Substitutions in a minibinder against a Xanthomonas RelE/ParE family toxin

A tryptophan in a loop between a strand and a helix is the most distinctive residue of this site on a Xanthomonas type II toxin-antitoxin system toxin of the RelE/ParE family. The binder has 72 residues and meets the target with two helices. All structures and effects on binding described here come from computation, and none has been measured.

Target sequence: MSENDSSKKPAAKVRQLIWSKAVQRELQDLPAVKRNEFLVNLQMVCQGLPPAMKHEKLQAAGKGVIELKINGSPAYRCMYVERKNGSVVVLHATSKTGQGPDRQLIATTAERLKQLGADQ

Starting binder sequence: NAALRRALERQEREINQQIAIRANEHDAVVQNKDRMDGRTVRRLLAEIDRKTDALFKQLDVVQDALDALAAQ

Predicted starting complex, target first:
Amino acid sequence: MSENDSSKKPAAKVRQLIWSKAVQRELQDLPAVKRNEFLVNLQMVCQGLPPAMKHEKLQAAGKGVIELKINGSPAYRCMYVERKNGSVVVLHATSKTGQGPDRQLIATTAERLKQLGADQ
Amino acid sequence: NAALRRALERQEREINQQIAIRANEHDAVVQNKDRMDGRTVRRLLAEIDRKTDALFKQLDVVQDALDALAAQ
């Protein structure tokens, strides 16, 4: 009996990476290098690993929302949540220009989280 | 038509995963760019980008099919 579930790190359930049509367009609008950095990190999250890139909780957008950050001029942001069923849902991906507050990206992210429902 | 919806949803998730795989390939080329000829780097990145664009187009088709089922 060489297979032994208890002798190895517990297998993380493979999570599905999900995004809406609106988020698909937002990802396509990003420069390829920036989009792909986000996608690499989202795939890590799907595998049960924390993102390697700079990230913060974005409580203003809702409970459980994580903001992936690429700083610079322009800066880029990608917000996601992990659902109870294990899926990783991308809520919003955008460039950030100017020095103003994050009100618009927070509002968009919060609205899309609300649309996903209470079981987030 | 629950079986068709489930099949399309599986395909959507598979395409999303393939897009993430192309993202890892792209990142690997970028991480090794200083060890490669610049024309080779540009050609490899362009090839990966074309595959990614094709995957997004395939995803559009699947998402349109899911929208059509939801409208029934």

Binder helix 1 runs past the target's Gln16, Leu17 and Trp19 and along a helical face bearing Val33, Asn36, Leu39, Val40 and Gln43. Helix 2 reaches Trp19 too, along with the target's Lys21, Gln24, Arg25, Gln28 and Arg35. Each design is made from, and compared with, the best so far, called the working design. Substitutions always refer to the binder.

With H26F+D49E, computed binding goes up sharply. In helix 1, His26 lies against the target's Val33 and Asn36, and Phe26 extends that contact to Ala32. In helix 2, Asp49 only grazes the target's Ala32 and Arg35, whereas Glu49 rests against Ala32, forms a salt bridge with Arg35 and hydrogen bonds to Asn36. A nonpolar ring and a longer acid both plausibly suit this patch, though their contributions cannot be separated. Both enter the working design.

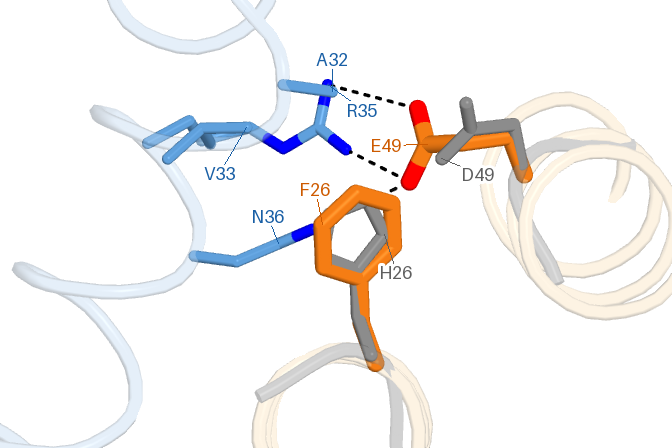
H26F+D49E beside target Ala32, Val33, Arg35 and Asn36, with old side chains gray, new ones orange and target residues blue. Here and below, any dashes link polar atoms that lie close in one sampled model; a bond that most other predictions lack is treated as absent in the text.

N16I, in helix 1, is computed to be favorable. Asn16 touches the target's Trp19 and hydrogen bonds to the backbone of Leu17. Ile16 gives up that bond but nestles against Leu17, Ile18 and Trp19, and binder Glu12 now meets Ile18. Covering this hydrophobic stretch seems worth more than the hydrogen bond. Ile16 is carried forward.

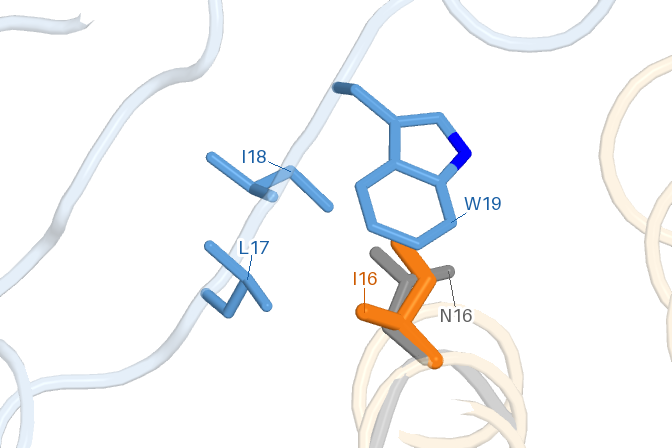
N16I with target Leu17, Ile18 and Trp19.

F56H sends computed binding down steeply. Phe56, in helix 2, lies against the target's Gln24, Gln28 and Arg35 and makes a backbone hydrogen bond with Gln24. The histidine variant cannot be placed reliably on the target, so its contacts are unknown. A smaller, more polar ring may cover these long side chains poorly. Phe56 stays.

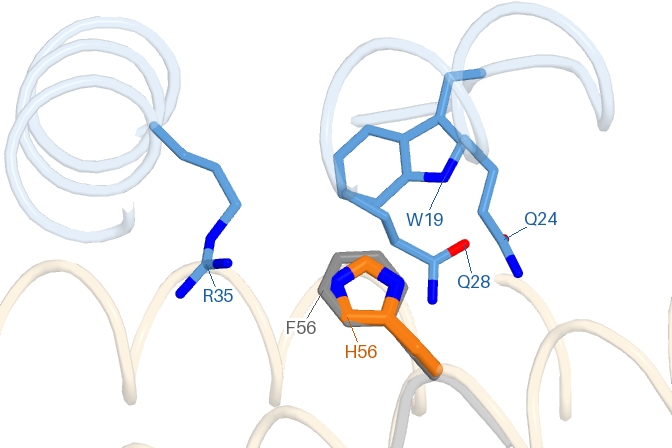
F56H, overlaid on the earlier design's pose, with target Trp19, Gln24, Gln28 and Arg35.

D60E leaves computed binding about level. Asp60, in helix 2, hydrogen bonds to the target's Gln24, which the longer Glu60 only brushes. That bond appears to contribute little, and the working design is unchanged.

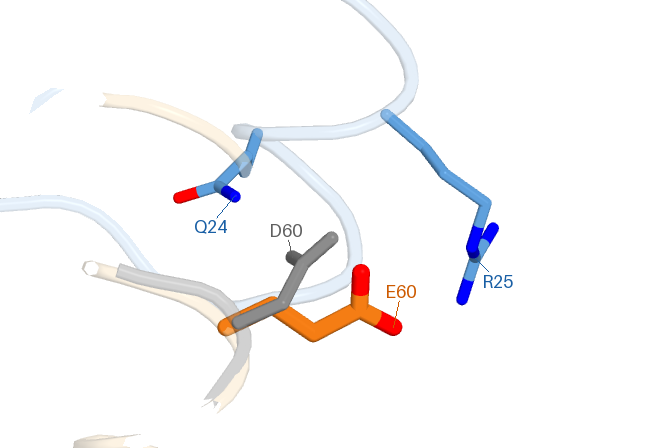
D60E with target Gln24 and Arg25.

E12K+D60Y is computed to be strongly unfavorable. Lys12 loses Glu12's contact with the target's Ile18 and just skims Trp19. Tyr60 leans on target Gln24 and hydrogen bonds to Gln28 instead. The binder shifts, breaking the contacts of its Ile16 with Ile18, Asn24 with Gln43 and Glu49 with Asn36. Either the charge reversal or the bulky ring could be responsible, and neither is kept.

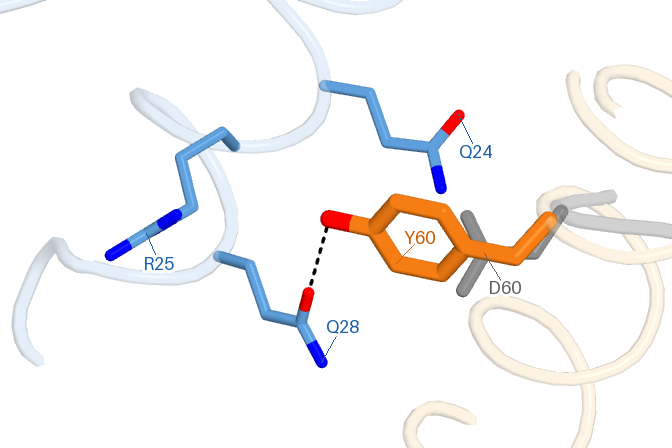
D60Y with target Gln24, Arg25 and Gln28.

For N24I, computed binding is essentially unchanged. The binder's Asn24, in helix 1, hydrogen bonds to the target's Gln43, while Ile24 makes only glancing contact with Val40 and Gln43. This hydrogen bond also seems dispensable, but isoleucine offers no advantage and is not adopted.

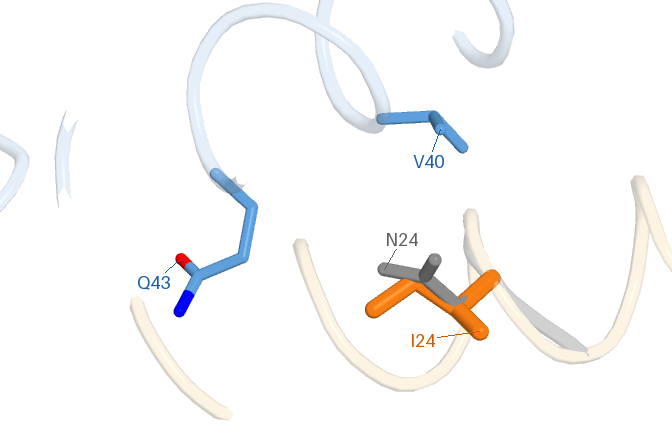
N24I with target Val40 and Gln43.

D27H is computed to be neutral. Aspartate and histidine at this helix 1 position both rest against the target's Val40, suggesting that the contact does not depend on a negative charge. Asp27 remains.

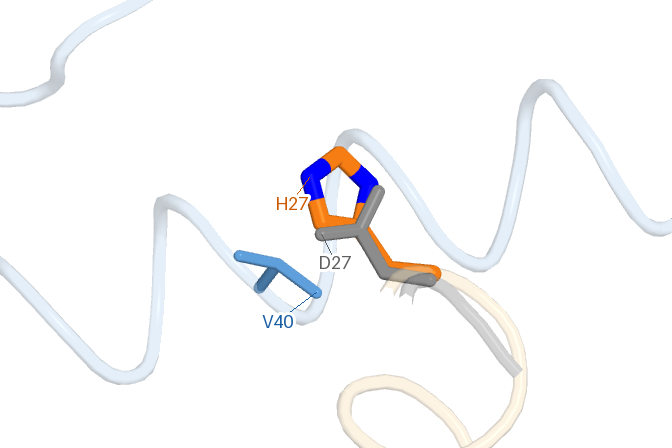
D27H with target Val40.

Under I16A+Q63E, computed binding goes down. Ala16 retains the target's Trp19 but no longer reaches Leu17 or Ile18, and binder Glu12 also leaves Ile18. In helix 2, Glu63 lies against target Lys21 just as Gln63 does. The lost hydrophobic cover is the likelier cause, though it is not isolated. The pair is dropped.

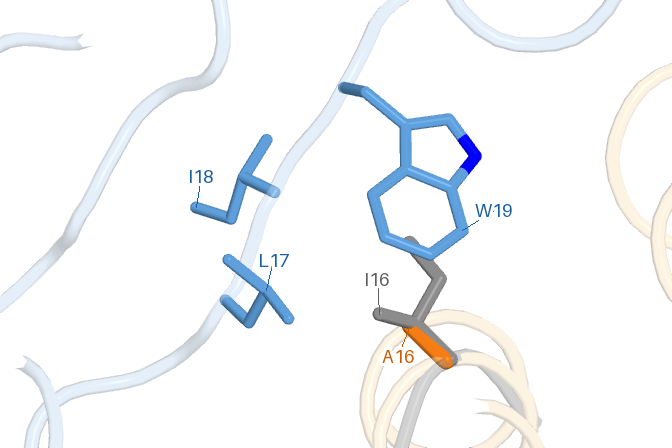
I16A with target Leu17, Ile18 and Trp19.

N24D+F26M takes computed binding far down. Asp24 preserves the hydrogen bond to the target's Gln43, but Met26 keeps only Asn36, giving up Ala32 and Val33. Binder Glu49 loses Ala32 and its bond to Asn36, while binder Gln63 gains a bond to target Gln24. The flexible methionine probably replaces the flat ring poorly, although the new charge may also matter. Neither is retained.

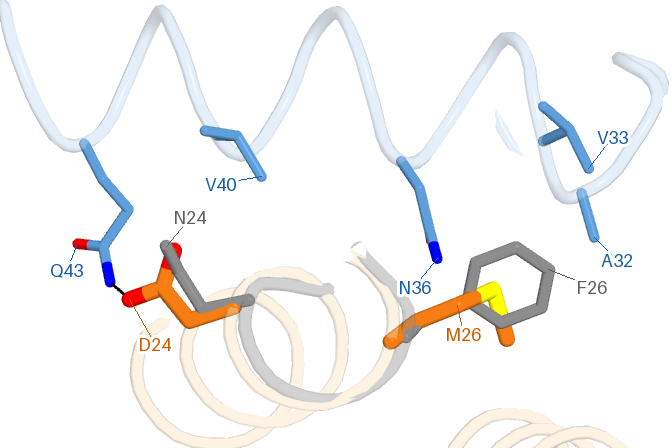
N24D+F26M with target Ala32, Val33, Asn36, Val40 and Gln43.

Q17E+D60E has little effect on computed binding. Gln17, in helix 1, scarcely reaches the target's Gln43, and Glu17 has no lasting contact. Glu60 this time trades the bond to target Gln24 for a salt bridge with Arg25. Such an exposed ion pair may add little, and the working design stands.

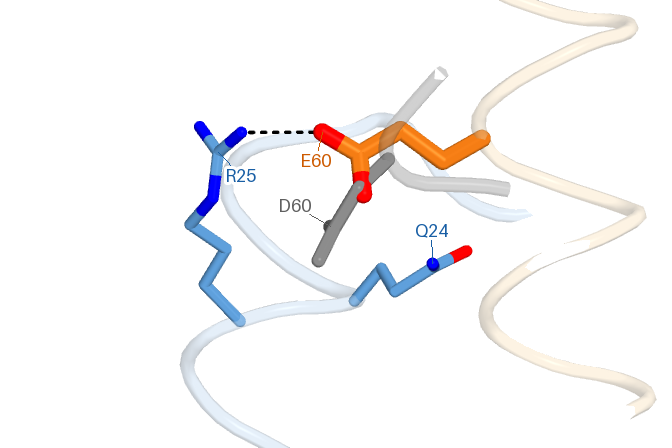
D60E with target Gln24 and Arg25.

I16L+D60E is computed to be unfavorable. Leu16 touches the target's Ile18 and Trp19 but misses Leu17, and Glu60 only brushes target Gln24. Binder Glu12 parts from Ile18, and binder Asn24 from Gln43. Since D60E alone is neutral, leucine is the probable cause, its branch sitting one carbon farther out than isoleucine's. The design is set aside.

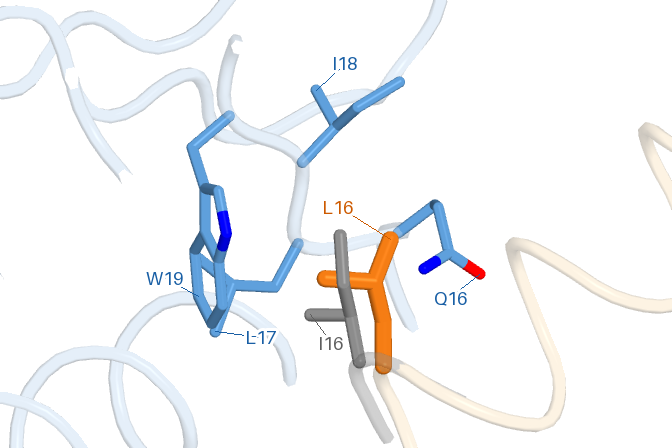
I16L with target Gln16, Leu17, Ile18 and Trp19.

Computed binding goes down markedly with I16Q+E49S. The new glutamine touches the target's Trp19 and hydrogen bonds to its backbone, but abandons Leu17 and Ile18. Ser49, short and uncharged, holds none of Glu49's partners. Binder Glu12, Arg13 and Phe26 lose packing as well, though binder Gln63 gains a bond to target Gln24. With two regions disturbed, the blame cannot be divided. Both substitutions are discarded.

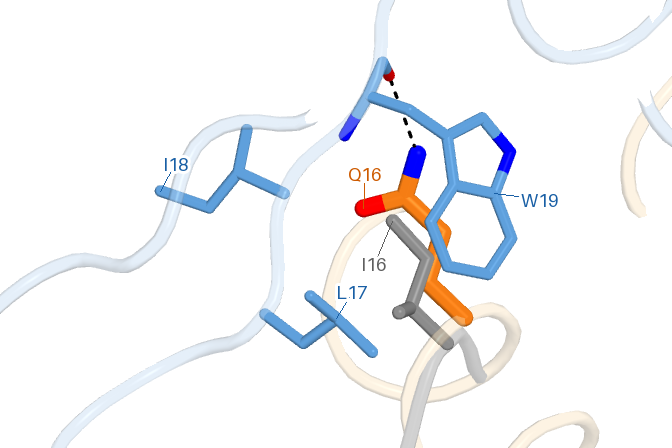
I16Q with target Leu17, Ile18 and Trp19.

I16A+F26L is computed to be very unfavorable, and no dependable arrangement of the complex emerges. Shrinking both side chains presumably weakens helix 1 at the target's Leu17 to Trp19 stretch and at Ala32, Val33 and Asn36 together, but there are no contacts to confirm this. Ile16 and Phe26 stay.

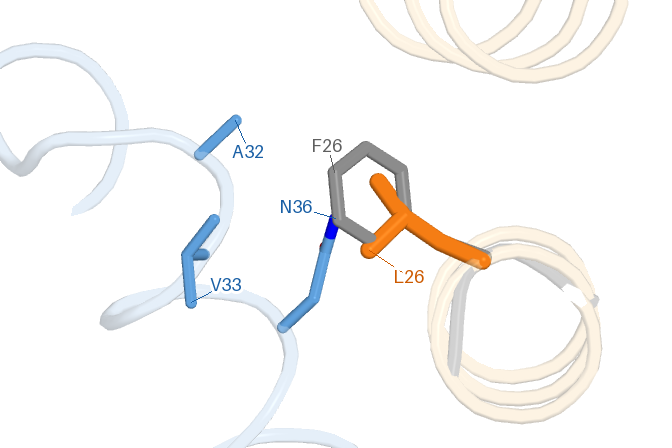
F26L, overlaid on the earlier design's pose, with target Ala32, Val33 and Asn36.

With F26R+D27E, computed binding goes down a long way. Arg26, like methionine, keeps the target's Asn36 without Ala32 or Val33, and binder Glu49 again loses Ala32 and its bond to Asn36. Glu27 has only slight contact with target Val40. The repeated pattern suggests that the ring both covers the nonpolar patch and steadies Glu49, although D27E may contribute. The pair is not kept.

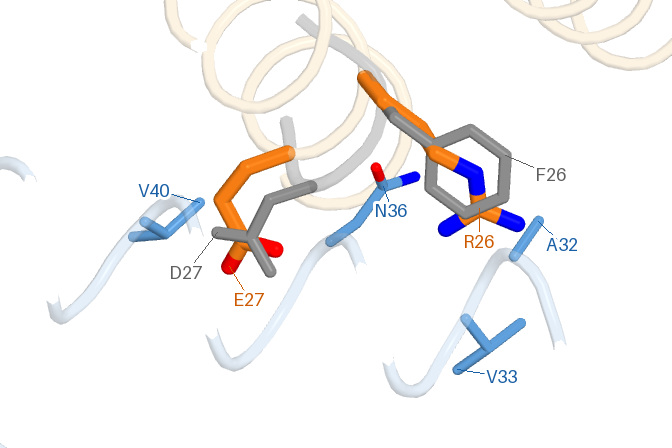
F26R+D27E with target Ala32, Val33, Asn36 and Val40.

R13Q+A23M, both in helix 1, is computed to be highly unfavorable. Arg13 lies along the target's Gln16 and hydrogen bonds to it, whereas Gln13 merely skims Gln16, Leu17 and Ile18. Met23 meets target Asn36 and Leu39, as Ala23 does. Binder Phe56 gains Trp19, but Glu12 and Ile16 lose Ile18, and Phe26 loses Ala32. The larger methionine may wedge the helix away, though the loss of arginine is a confounder. The working design is unchanged.

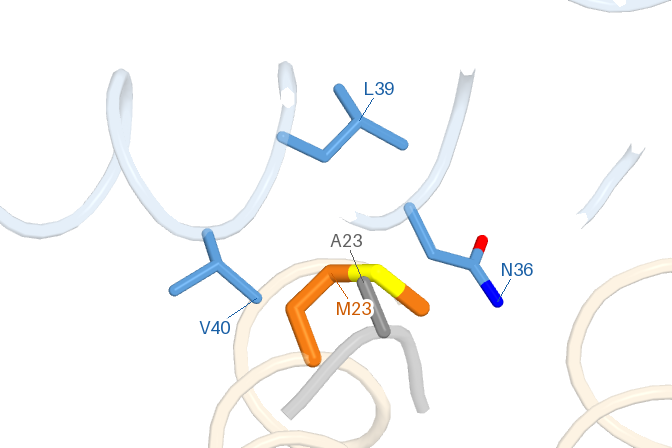
A23M with target Asn36, Leu39 and Val40.

Computed binding holds steady with L59R+D60F, in helix 2. Arg59 keeps Leu59's contacts with the target's Trp19 and Gln24, adding hydrogen bonds to Gln24 and the Trp19 backbone. Phe60 replaces Asp60's hydrogen bond with packing against target Lys21, Gln24 and Arg25. The extra contacts bring no net gain, perhaps because partly burying arginine's charge is costly. Neither is adopted.

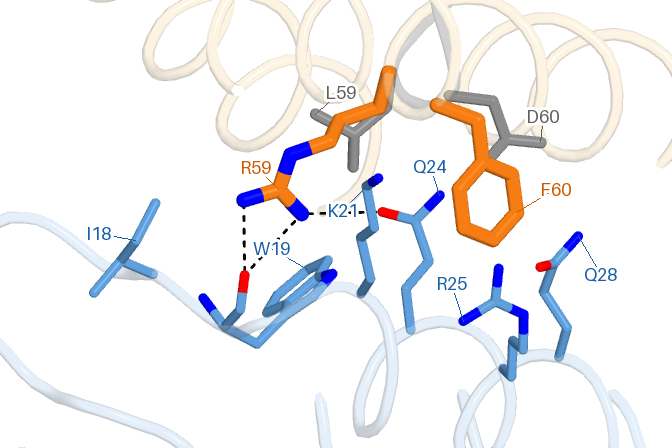
L59R+D60F with target Ile18, Trp19, Lys21, Gln24, Arg25 and Gln28.

R13Y+N24T is computed to make little difference. Tyr13 lies against the target's Gln16 without arginine's hydrogen bond, and Thr24 loses the bond to target Gln43 and only grazes Val40. Neither bond appears essential, which points more toward Met23 in the earlier R13Q+A23M design. The working design carries on as before.

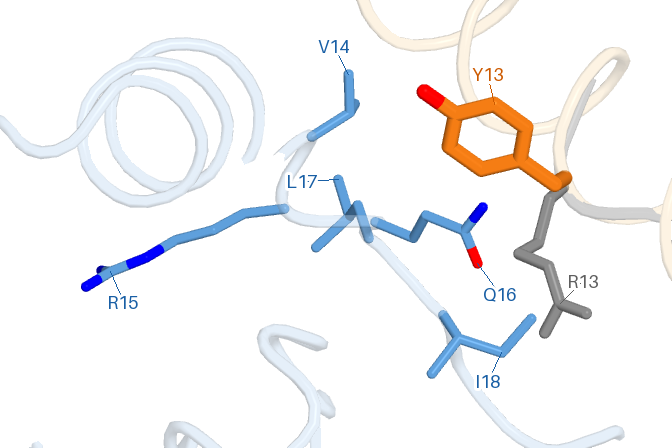
R13Y with target Val14, Arg15, Gln16, Leu17 and Ile18.

F56L drives computed binding down sharply. Leu56 keeps the backbone hydrogen bond with the target's Gln24 and the contact with Gln28, but no longer packs against Gln24 or Arg35. Binder Asn24 also loses its bond to Gln43. Taken with histidine, this suggests that neither hydrophobicity nor a ring is enough alone, and that phenylalanine's broad nonpolar face matters. Phe56 is retained.

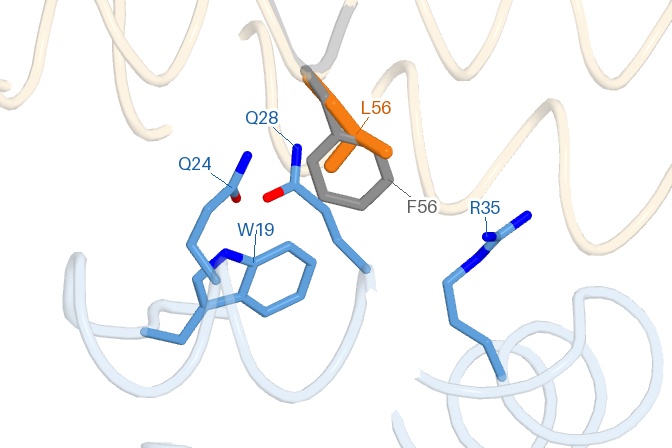
F56L with target Trp19, Gln24, Gln28 and Arg35.

A23L+E49D is computed to be strongly unfavorable. Leu23 adds the target's Val40 and Gln43 to Asn36 and Leu39. Asp49 keeps target Ala32 and Asn36 but loses the salt bridge to Arg35, which pairs instead with binder Asp53 and Thr52. Binder Phe56 gains Trp19, while Glu12, Arg13 and Ile16 lose packing along the target's strand. The resemblance to A23M suggests that bulk at position 23 displaces helix 1, though the shorter acid may share the blame. Both are dropped.

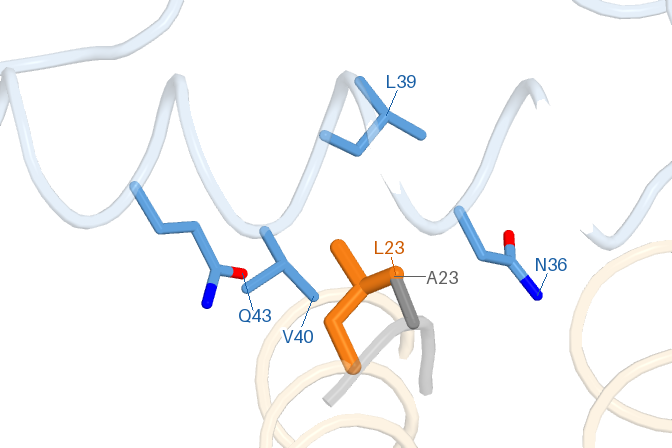
A23L with target Asn36, Leu39, Val40 and Gln43.

The best design overall is H26F+D49E+N16I. Its computed binding is far above that of the starting binder, and its interface is predicted with confidence.

Final binder sequence: NAALRRALERQEREIIQQIAIRANEFDAVVQNKDRMDGRTVRRLLAEIERKTDALFKQLDVVQDALDALAAQ

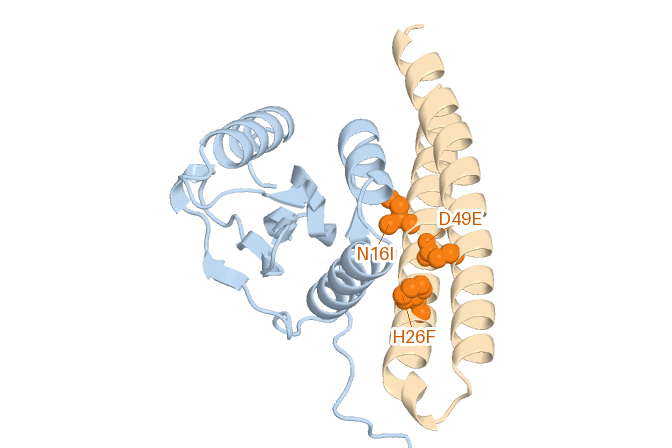
The final complex, with the target pale blue, the binder pale orange and side chains that differ from the start as orange spheres.

The predictions favor a binder with well-fitted nonpolar side chains at positions 16, 26 and 56. Isoleucine at 16 covers the target's Leu17, Ile18 and Trp19, phenylalanine at 26 covers Ala32, Val33 and Asn36, and phenylalanine at 56 spans Gln24, Gln28 and Arg35. They also favor glutamate at 49, long enough to join target Arg35 and Asn36, and a small residue at 23, facing Asn36 and Leu39. The evidence is most direct for 16 and 56, since 23, 26 and 49 change only in pairs.

Binder positions 13, 17, 24, 27, 59 and 60 tolerate some substitutions with no computed gain. The predictions argue against shortening or adding polarity at 16, replacing either phenylalanine, shortening Glu49 or enlarging Ala23, even when the replacement brings new contacts of its own.